Client: The target is a PIN domain-containing protein from Pleurocapsales.

Target sequence: MKYLLDTHSLLWAVFEPDKLSTKAQKIISDQNNIICVSLISLWEISIKQNIGRLDIPKGFFEVVREGGFEMLSLTIPQIQQYRTLPLHHRDPFDRILVVQARQQKLILITRDSEISKYDVKIVKA

Starting minibinder: MSEEEQKKRLKRYFILDLIAFYFGYRRYKKNNLSEEDLVIIGKQELEEFLKKNGGIDREIVEEAFYDALKLLRRFVKLFEEEER

Co-folded model of the target and the binder:
């Protein structure tokens, strides 16, 4: 199965896996699964560090890059599809993740209940 | 699945397990786990994995583990330098 971590689920998976649901933790650690991380989540993290809203250990990006995740880049079709996404959720980072999950048929790991309003498969983080 | 993809997914398993142990230890003991103890604990995790997953080539599992351990040691070094 192929899964996409949202930004918070990524941070929990790396630093605080006991905050993830038992199901999400088993999915992320299972070597039979592909676990995707979007560069959009890394960008969100970098923005939050810049504005003082998140304190992340040095070396985090190296762990993500080298830690056996499948990295997703943002594509022009995804940017174009973002425009047509209904406004159930206002966070642009989460909205892009929804577009990526739909286009690539990924199951999104998230705790945000508003995401369930989109046509996307979810596992509660 | 190619050997390269299999090693990548095994590396993810080991690095996440080891980082969780490292930060769990820090949170509980209020102290950094020594590099020597990280290696000892990691090798125990490797052997437990090999016992449960005998269908996977041992060399592939070991390569993924030692790649994860190398990444962990680099991460821990940077993290602890940052905290000074």
């Amino acid at each position: 199965m192929k899964y996409l971590l949202d930004t918070h689920s990524l941070l929990w998976a790396v630093f605080e896996p006991d905050k993830l649901s038992t199901k999400a933790q088993k999915i992320i650690s299972d070597q039979n699964n592909i676990i995707c991380v979007s560069l959009i989540s890394l960008w969100e993290i970098s923005i939050k560090q810049n504005i003082g809203r998140l304190d992340i250990p040095k070396g985090f990006f190296e762990v993500v890059r080298e830690g056996g995740f499948e990295m997703l880049s943002l594509t022009i079709p995804q940017i174009q599809q973002y425009r047509t996404l209904p406004l159930h959720h206002r966070d642009p980072f989460d909205r892009i993740l929804v577009v990526q999950a739909r286009q690539q048929k990924l199951i999104l790991i998230t705790r945000d209940s508003e995401i369930s309003k989109y046509d996307v498969k979810i596992v509660k983080a | 699945m190619s050997e390269e993809e299999q090693k990548k997914r095994l590396k993810r398993y080991f690095i996440l397990d080891l980082i969780a142990f490292y930060f769990g230890y820090r949170r509980y003991k209020k102290n950094n786990l020594s590099e020597e103890d990280l290696v000892i604990i990691g090798k125990q995790e490797l052997e437990e994995f090999l016992k449960k997953n005998g269908g996977i080539d041992r060399e592939i599992v070991e390569e993924a583990f030692y790649d994860a351990l190398k990444l962990l040691r680099r991460f821990v070094k940077l993290f602890e330098e940052e905290e000074r």

All structures and outcomes here are computed predictions, with no experiment behind them.

What does the binder swap R12L, in helix 1, do?

Consultant: Predicted stability stays about the same, so the starting design remains the reference. Arginine hydrogen-bonds to the backbone of target I28, D30 and N33. Leucine gives those bonds up, but still rests against target I35, G68 and F69 and adds packing and a backbone hydrogen bond with G67, which may compensate.

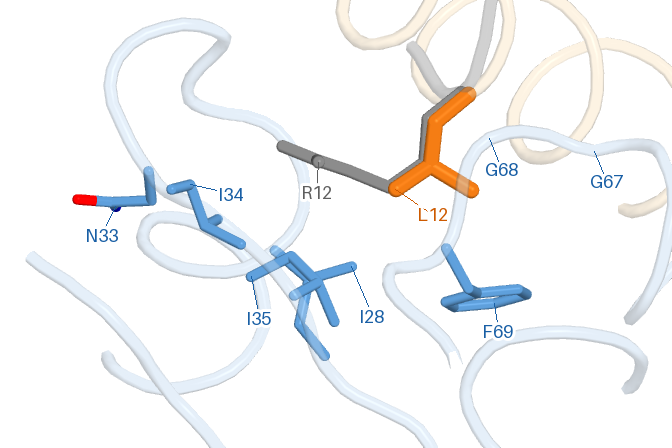
R12L near target I28, N33, I35 and G67 to F69, with the old side chain gray, the new one orange and target residues blue. Throughout, dashed lines are the polar contacts of just the one model drawn; the text follows the consensus of the predictions, so the two can differ.

Client: And E82V, in helix 3?

Consultant: It is predicted to destabilize the complex severely. Glutamate lies against target K58 and hydrogen-bonds to its backbone. Valine keeps only the packing, which suggests that the polar contact helps secure this end of the helix.

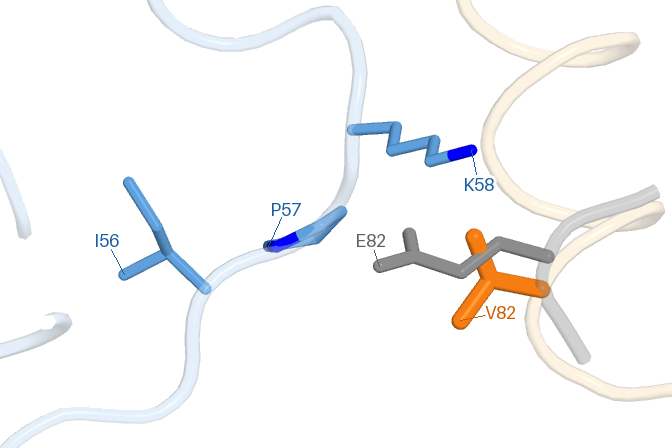
E82V beside target I56, P57 and K58.

Client: How does R9L fare in helix 1?

Consultant: It makes little predicted difference. Leucine covers target Q31 and I34 as arginine does, but lacks the hydrogen bond to the backbone of target N32. That bond appears dispensable.

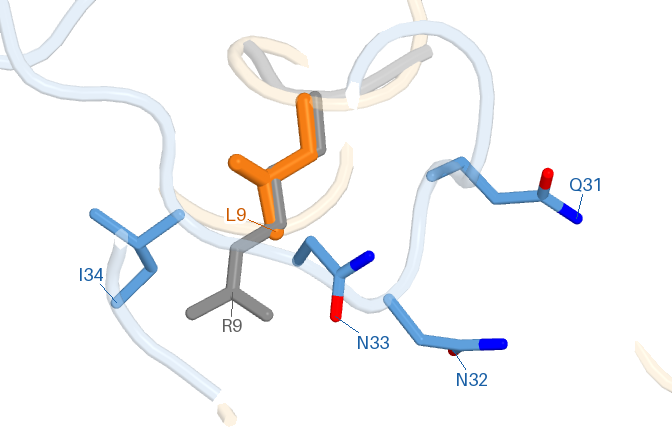
R9L with target Q31 through I34.

Client: What about reversing a charge in helix 3 with R74E?

Consultant: That is expected to destabilize the complex. The salt bridge to target E62 disappears, and the new glutamate finds no lasting partner, plausibly because the two acids repel. Binder L16, I19 and A20 also lose hydrophobic contacts.

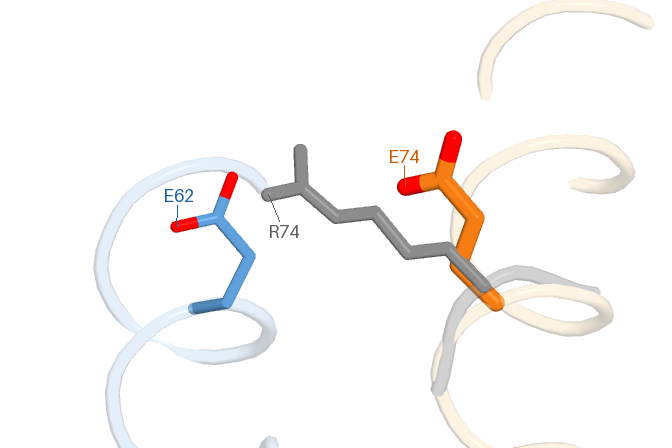
R74E and target E62.

Client: Suppose R74K comes together with I15H in helix 1?

Consultant: The pair is predicted to destabilize the complex greatly. Lysine preserves the bridge to target E62. Histidine meets target V63, whereas isoleucine meets G67, and binder L16 and I19 lose packing. A polar ring may disturb this hydrophobic patch, though neither swap is tested alone.

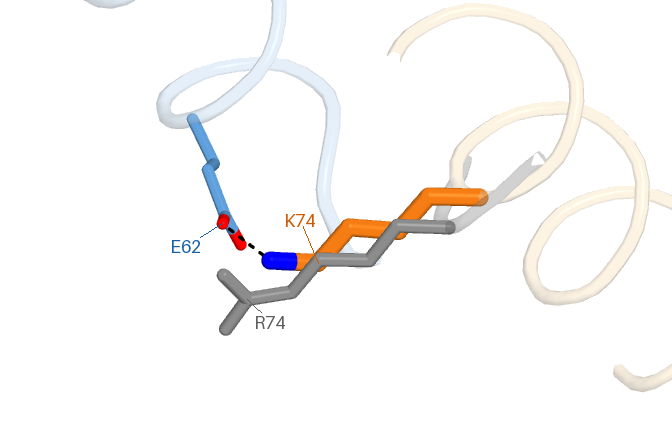
R74K next to target E62.

Client: What happens with F49S, in helix 2?

Consultant: The prediction is a destabilized complex. Phenylalanine only grazes target Q31, and serine makes no persistent contact, so the interface hardly explains this. Losing a large ring might loosen the binder's own core.

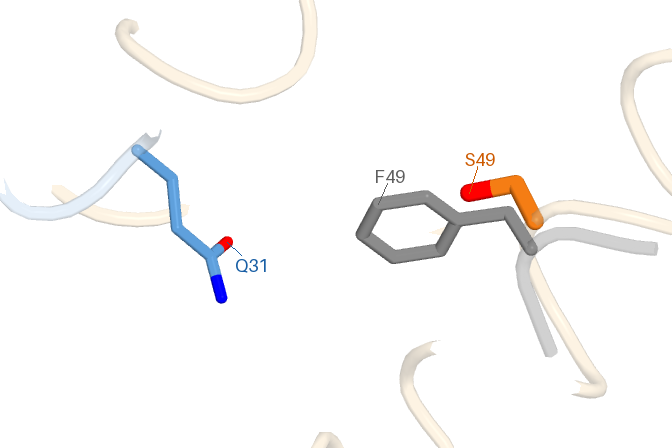
F49S near target Q31.

Client: And A20D, in helix 1?

Consultant: Modelled stability is essentially unchanged. Both alanine and aspartate sit against target P17, so this spot seems to have room for a small charged group.

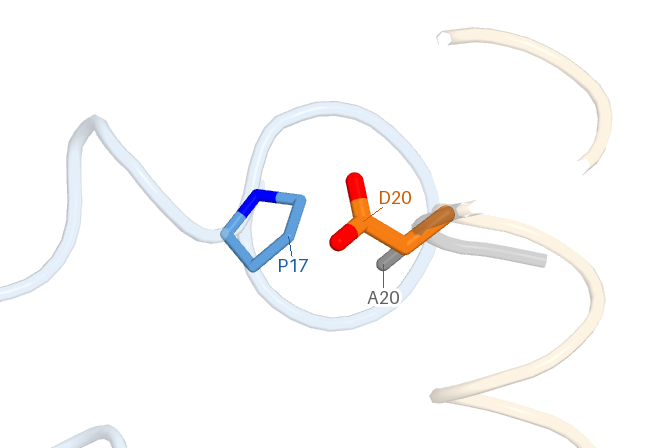
A20D alongside target P17.

Client: Does F79L, in helix 3, change anything?

Consultant: The variant comes out level with the reference in the prediction. Leucine takes over the ring's contact with target P57, although binder I19 loses touch with target V63. An aliphatic side chain apparently serves about as well as an aromatic one here.

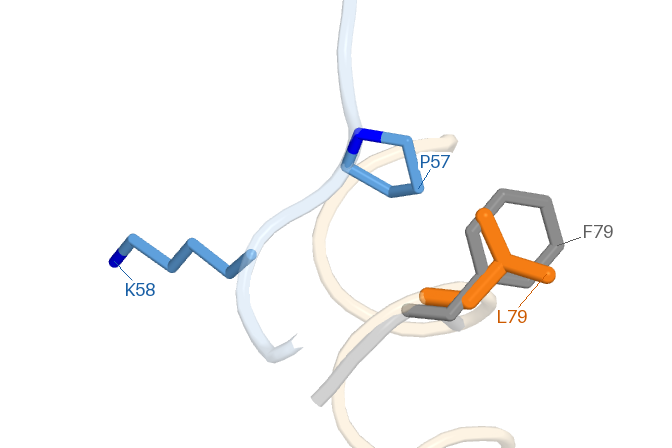
F79L with target P57 and K58.

Client: How about K11R in helix 1 plus E82I?

Consultant: Together they are predicted to destabilize the complex sharply. Arginine retains lysine's hydrogen bond to the backbone of target E66. Isoleucine leans on target P57 and forfeits both of glutamate's interactions with K58, while packing shifts elsewhere. The resemblance to E82V points toward binder position 82, without clearing K11R.

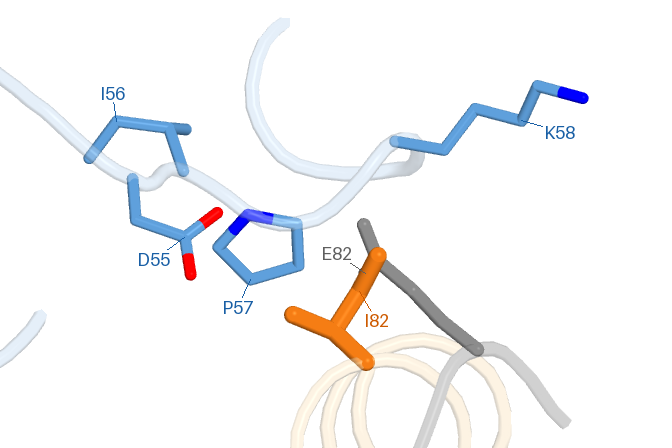
E82I beside target D55 through K58.

Client: What does I19W do in helix 1?

Consultant: It is expected to destabilize the complex drastically. Isoleucine nestles against target V14 and V63, but with tryptophan the binder cannot be placed reliably, so there are no new contacts to interpret. The ring is probably too bulky for that space.

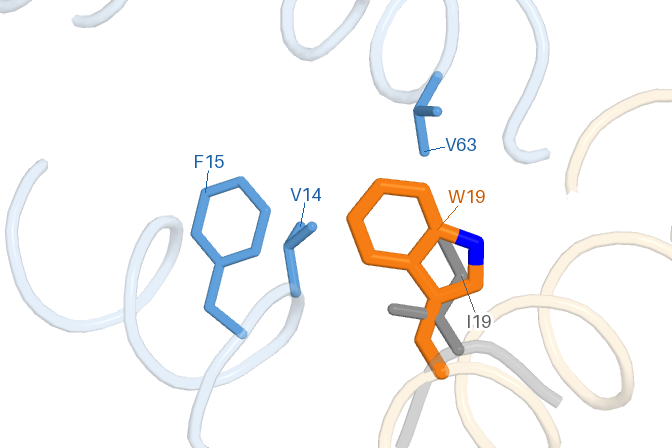
I19W with target V14, F15 and V63.

Client: And F79P?

Consultant: Strong destabilization is predicted. The contact with target P57 vanishes, and binder E82 loses its hydrogen bond to target K58. Since leucine is tolerated here, the likely trouble is that proline offers little reach and, lacking a backbone NH, distorts helix 3.

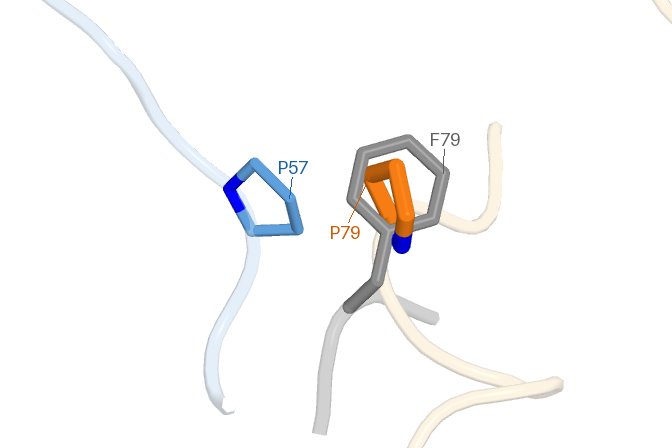
F79P near target P57, with the old binder superimposed on the new pose.

Client: What if helix 1 takes both K11F and F23Y?

Consultant: This variant is predicted to destabilize the complex. Binder F11 lies against target E66 and G67 but lacks lysine's hydrogen bond to the backbone. Binder Y23 keeps target F15 and adds P57, while binder L71 loses target E62 and V63. The added packing seemingly fails to cover the losses, and the blame cannot be assigned to one swap.

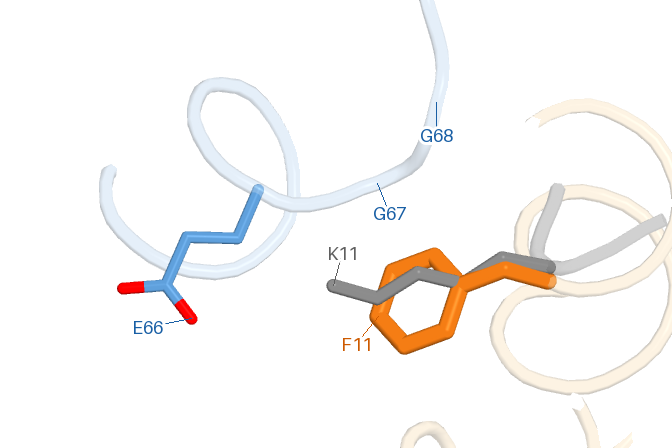
K11F alongside target E66, G67 and G68.

Client: How about R9N with the loop swap N53H?

Consultant: They are predicted to stabilize the complex, and this variant becomes the reference. Asparagine hydrogen-bonds to the backbone of target Q31 and N33, replacing arginine's bond to N32, and keeps the packing against Q31 but not I34. Binder residue 53 only brushes target Q31 before and after. A short amide may fit this target loop well, but its effect is not separated from that of N53H.

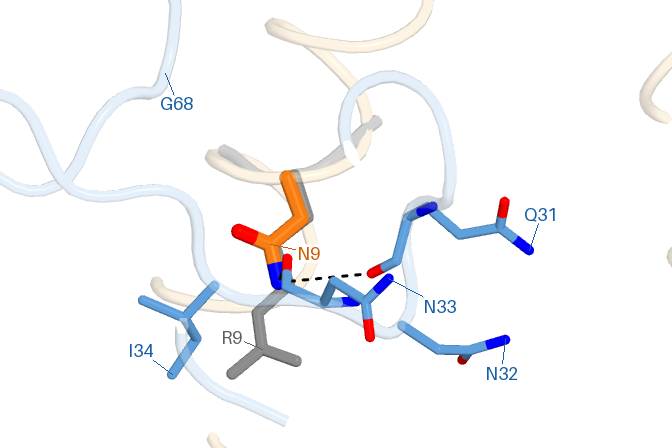
R9N with target Q31 through I34 and G68.

Client: And Y13K, in helix 1?

Consultant: Further stabilization is predicted, so the reference now carries this swap too. Tyrosine rests on target S29, whereas lysine scarcely reaches it, so the contacts do not explain the gain. Lysine's greater tendency to form helices is one possibility.

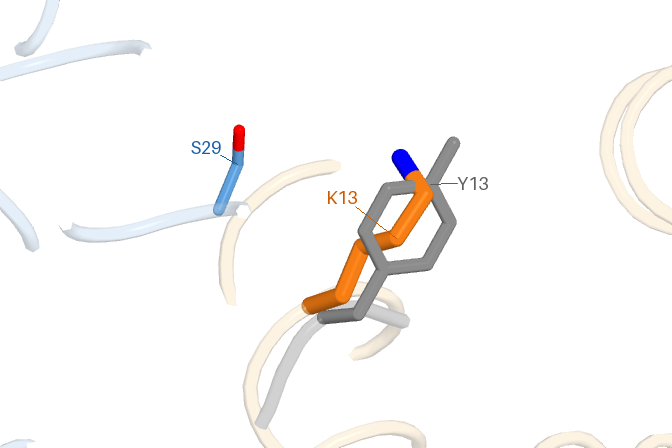
Y13K near target S29.

Client: What comes of K29F in helix 1 together with E82G?

Consultant: The combination is expected to destabilize the complex. Binder position 29 has no lasting target contact either way. Glycine loses glutamate's packing against target P57 and K58 and the hydrogen bond to the K58 backbone. That fits the other swaps at position 82, though K29F may contribute.

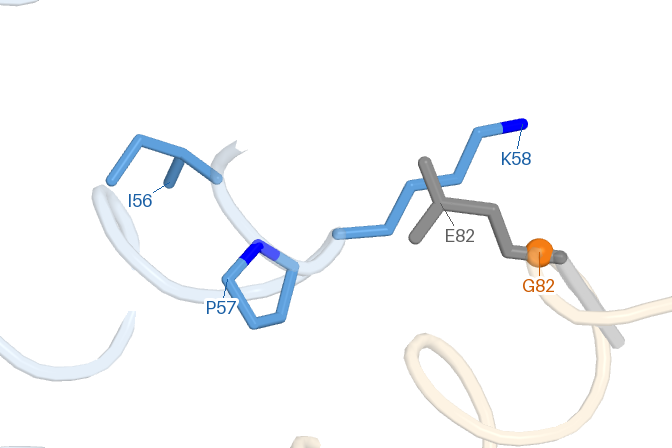
E82G beside target I56, P57 and K58.

Client: And Q6L with F23L, both in helix 1?

Consultant: Predicted stability barely moves, and the reference stands. Binder L6 reaches target Q31, where glutamine has no regular contact, and binder L23 keeps the packing against target F15. In helix 3, L78 gains target G59 while F75 loses target P57. These changes may be minor or may cancel.

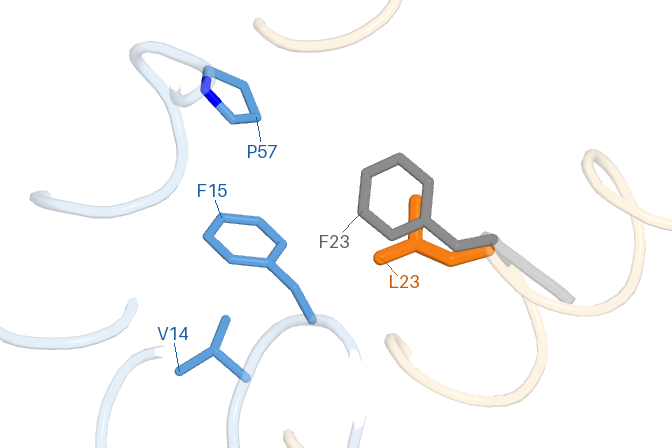
F23L with target V14, F15 and P57.

Client: Which design comes out best overall?

Consultant: The one carrying R9N, Y13K and N53H. It is predicted to form a more stable complex than the starting design, with a confidently modelled interface.

Its sequence: MSEEEQKKNLKRKFILDLIAFYFGYRRYKKNNLSEEDLVIIGKQELEEFLKKHGGIDREIVEEAFYDALKLLRRFVKLFEEEER

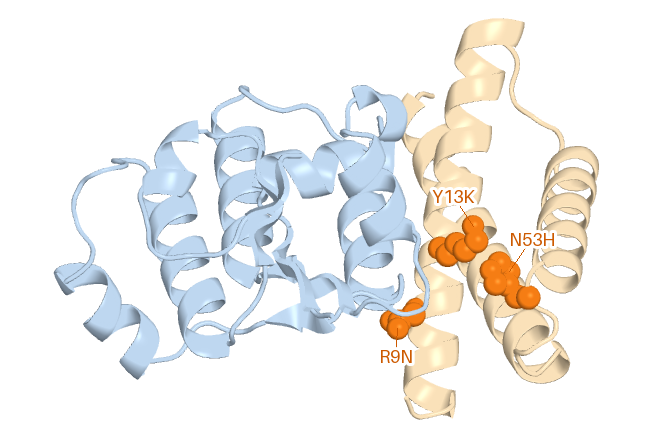
The whole final complex, with the target pale blue, the binder pale orange and the side chains from R9N, Y13K and N53H as orange spheres.

Client: So what does this target want from a binder?

Consultant: The predictions favor a hydrophobic center on helices 1 and 3, bordered by polar contacts. Binder L16, I19, F23, L71, F75 and F79 cover the patch formed by target V14, F15, P57, V63 and F69. Position 19 appears to need a moderately sized hydrophobic side chain, while leucine is tolerated at 79 and, alongside Q6L, at 23.

Around that center, they favor glutamate at binder position 82 to reach the backbone of target K58, and a positive residue at 74 facing target E62. Binder K11 and N9 also bond to the target's backbone, though the evidence for each comes from paired swaps. Binder position 12 accepts arginine or leucine, 20 accepts alanine or aspartate, and 13 prefers lysine to tyrosine.

The predictions argue against tryptophan at binder position 19, proline at 79, an acid at 74, serine in place of F49 and, less certainly, histidine at 15. Every variant that replaces E82 with a side chain unable to hydrogen-bond is predicted to destabilize the complex.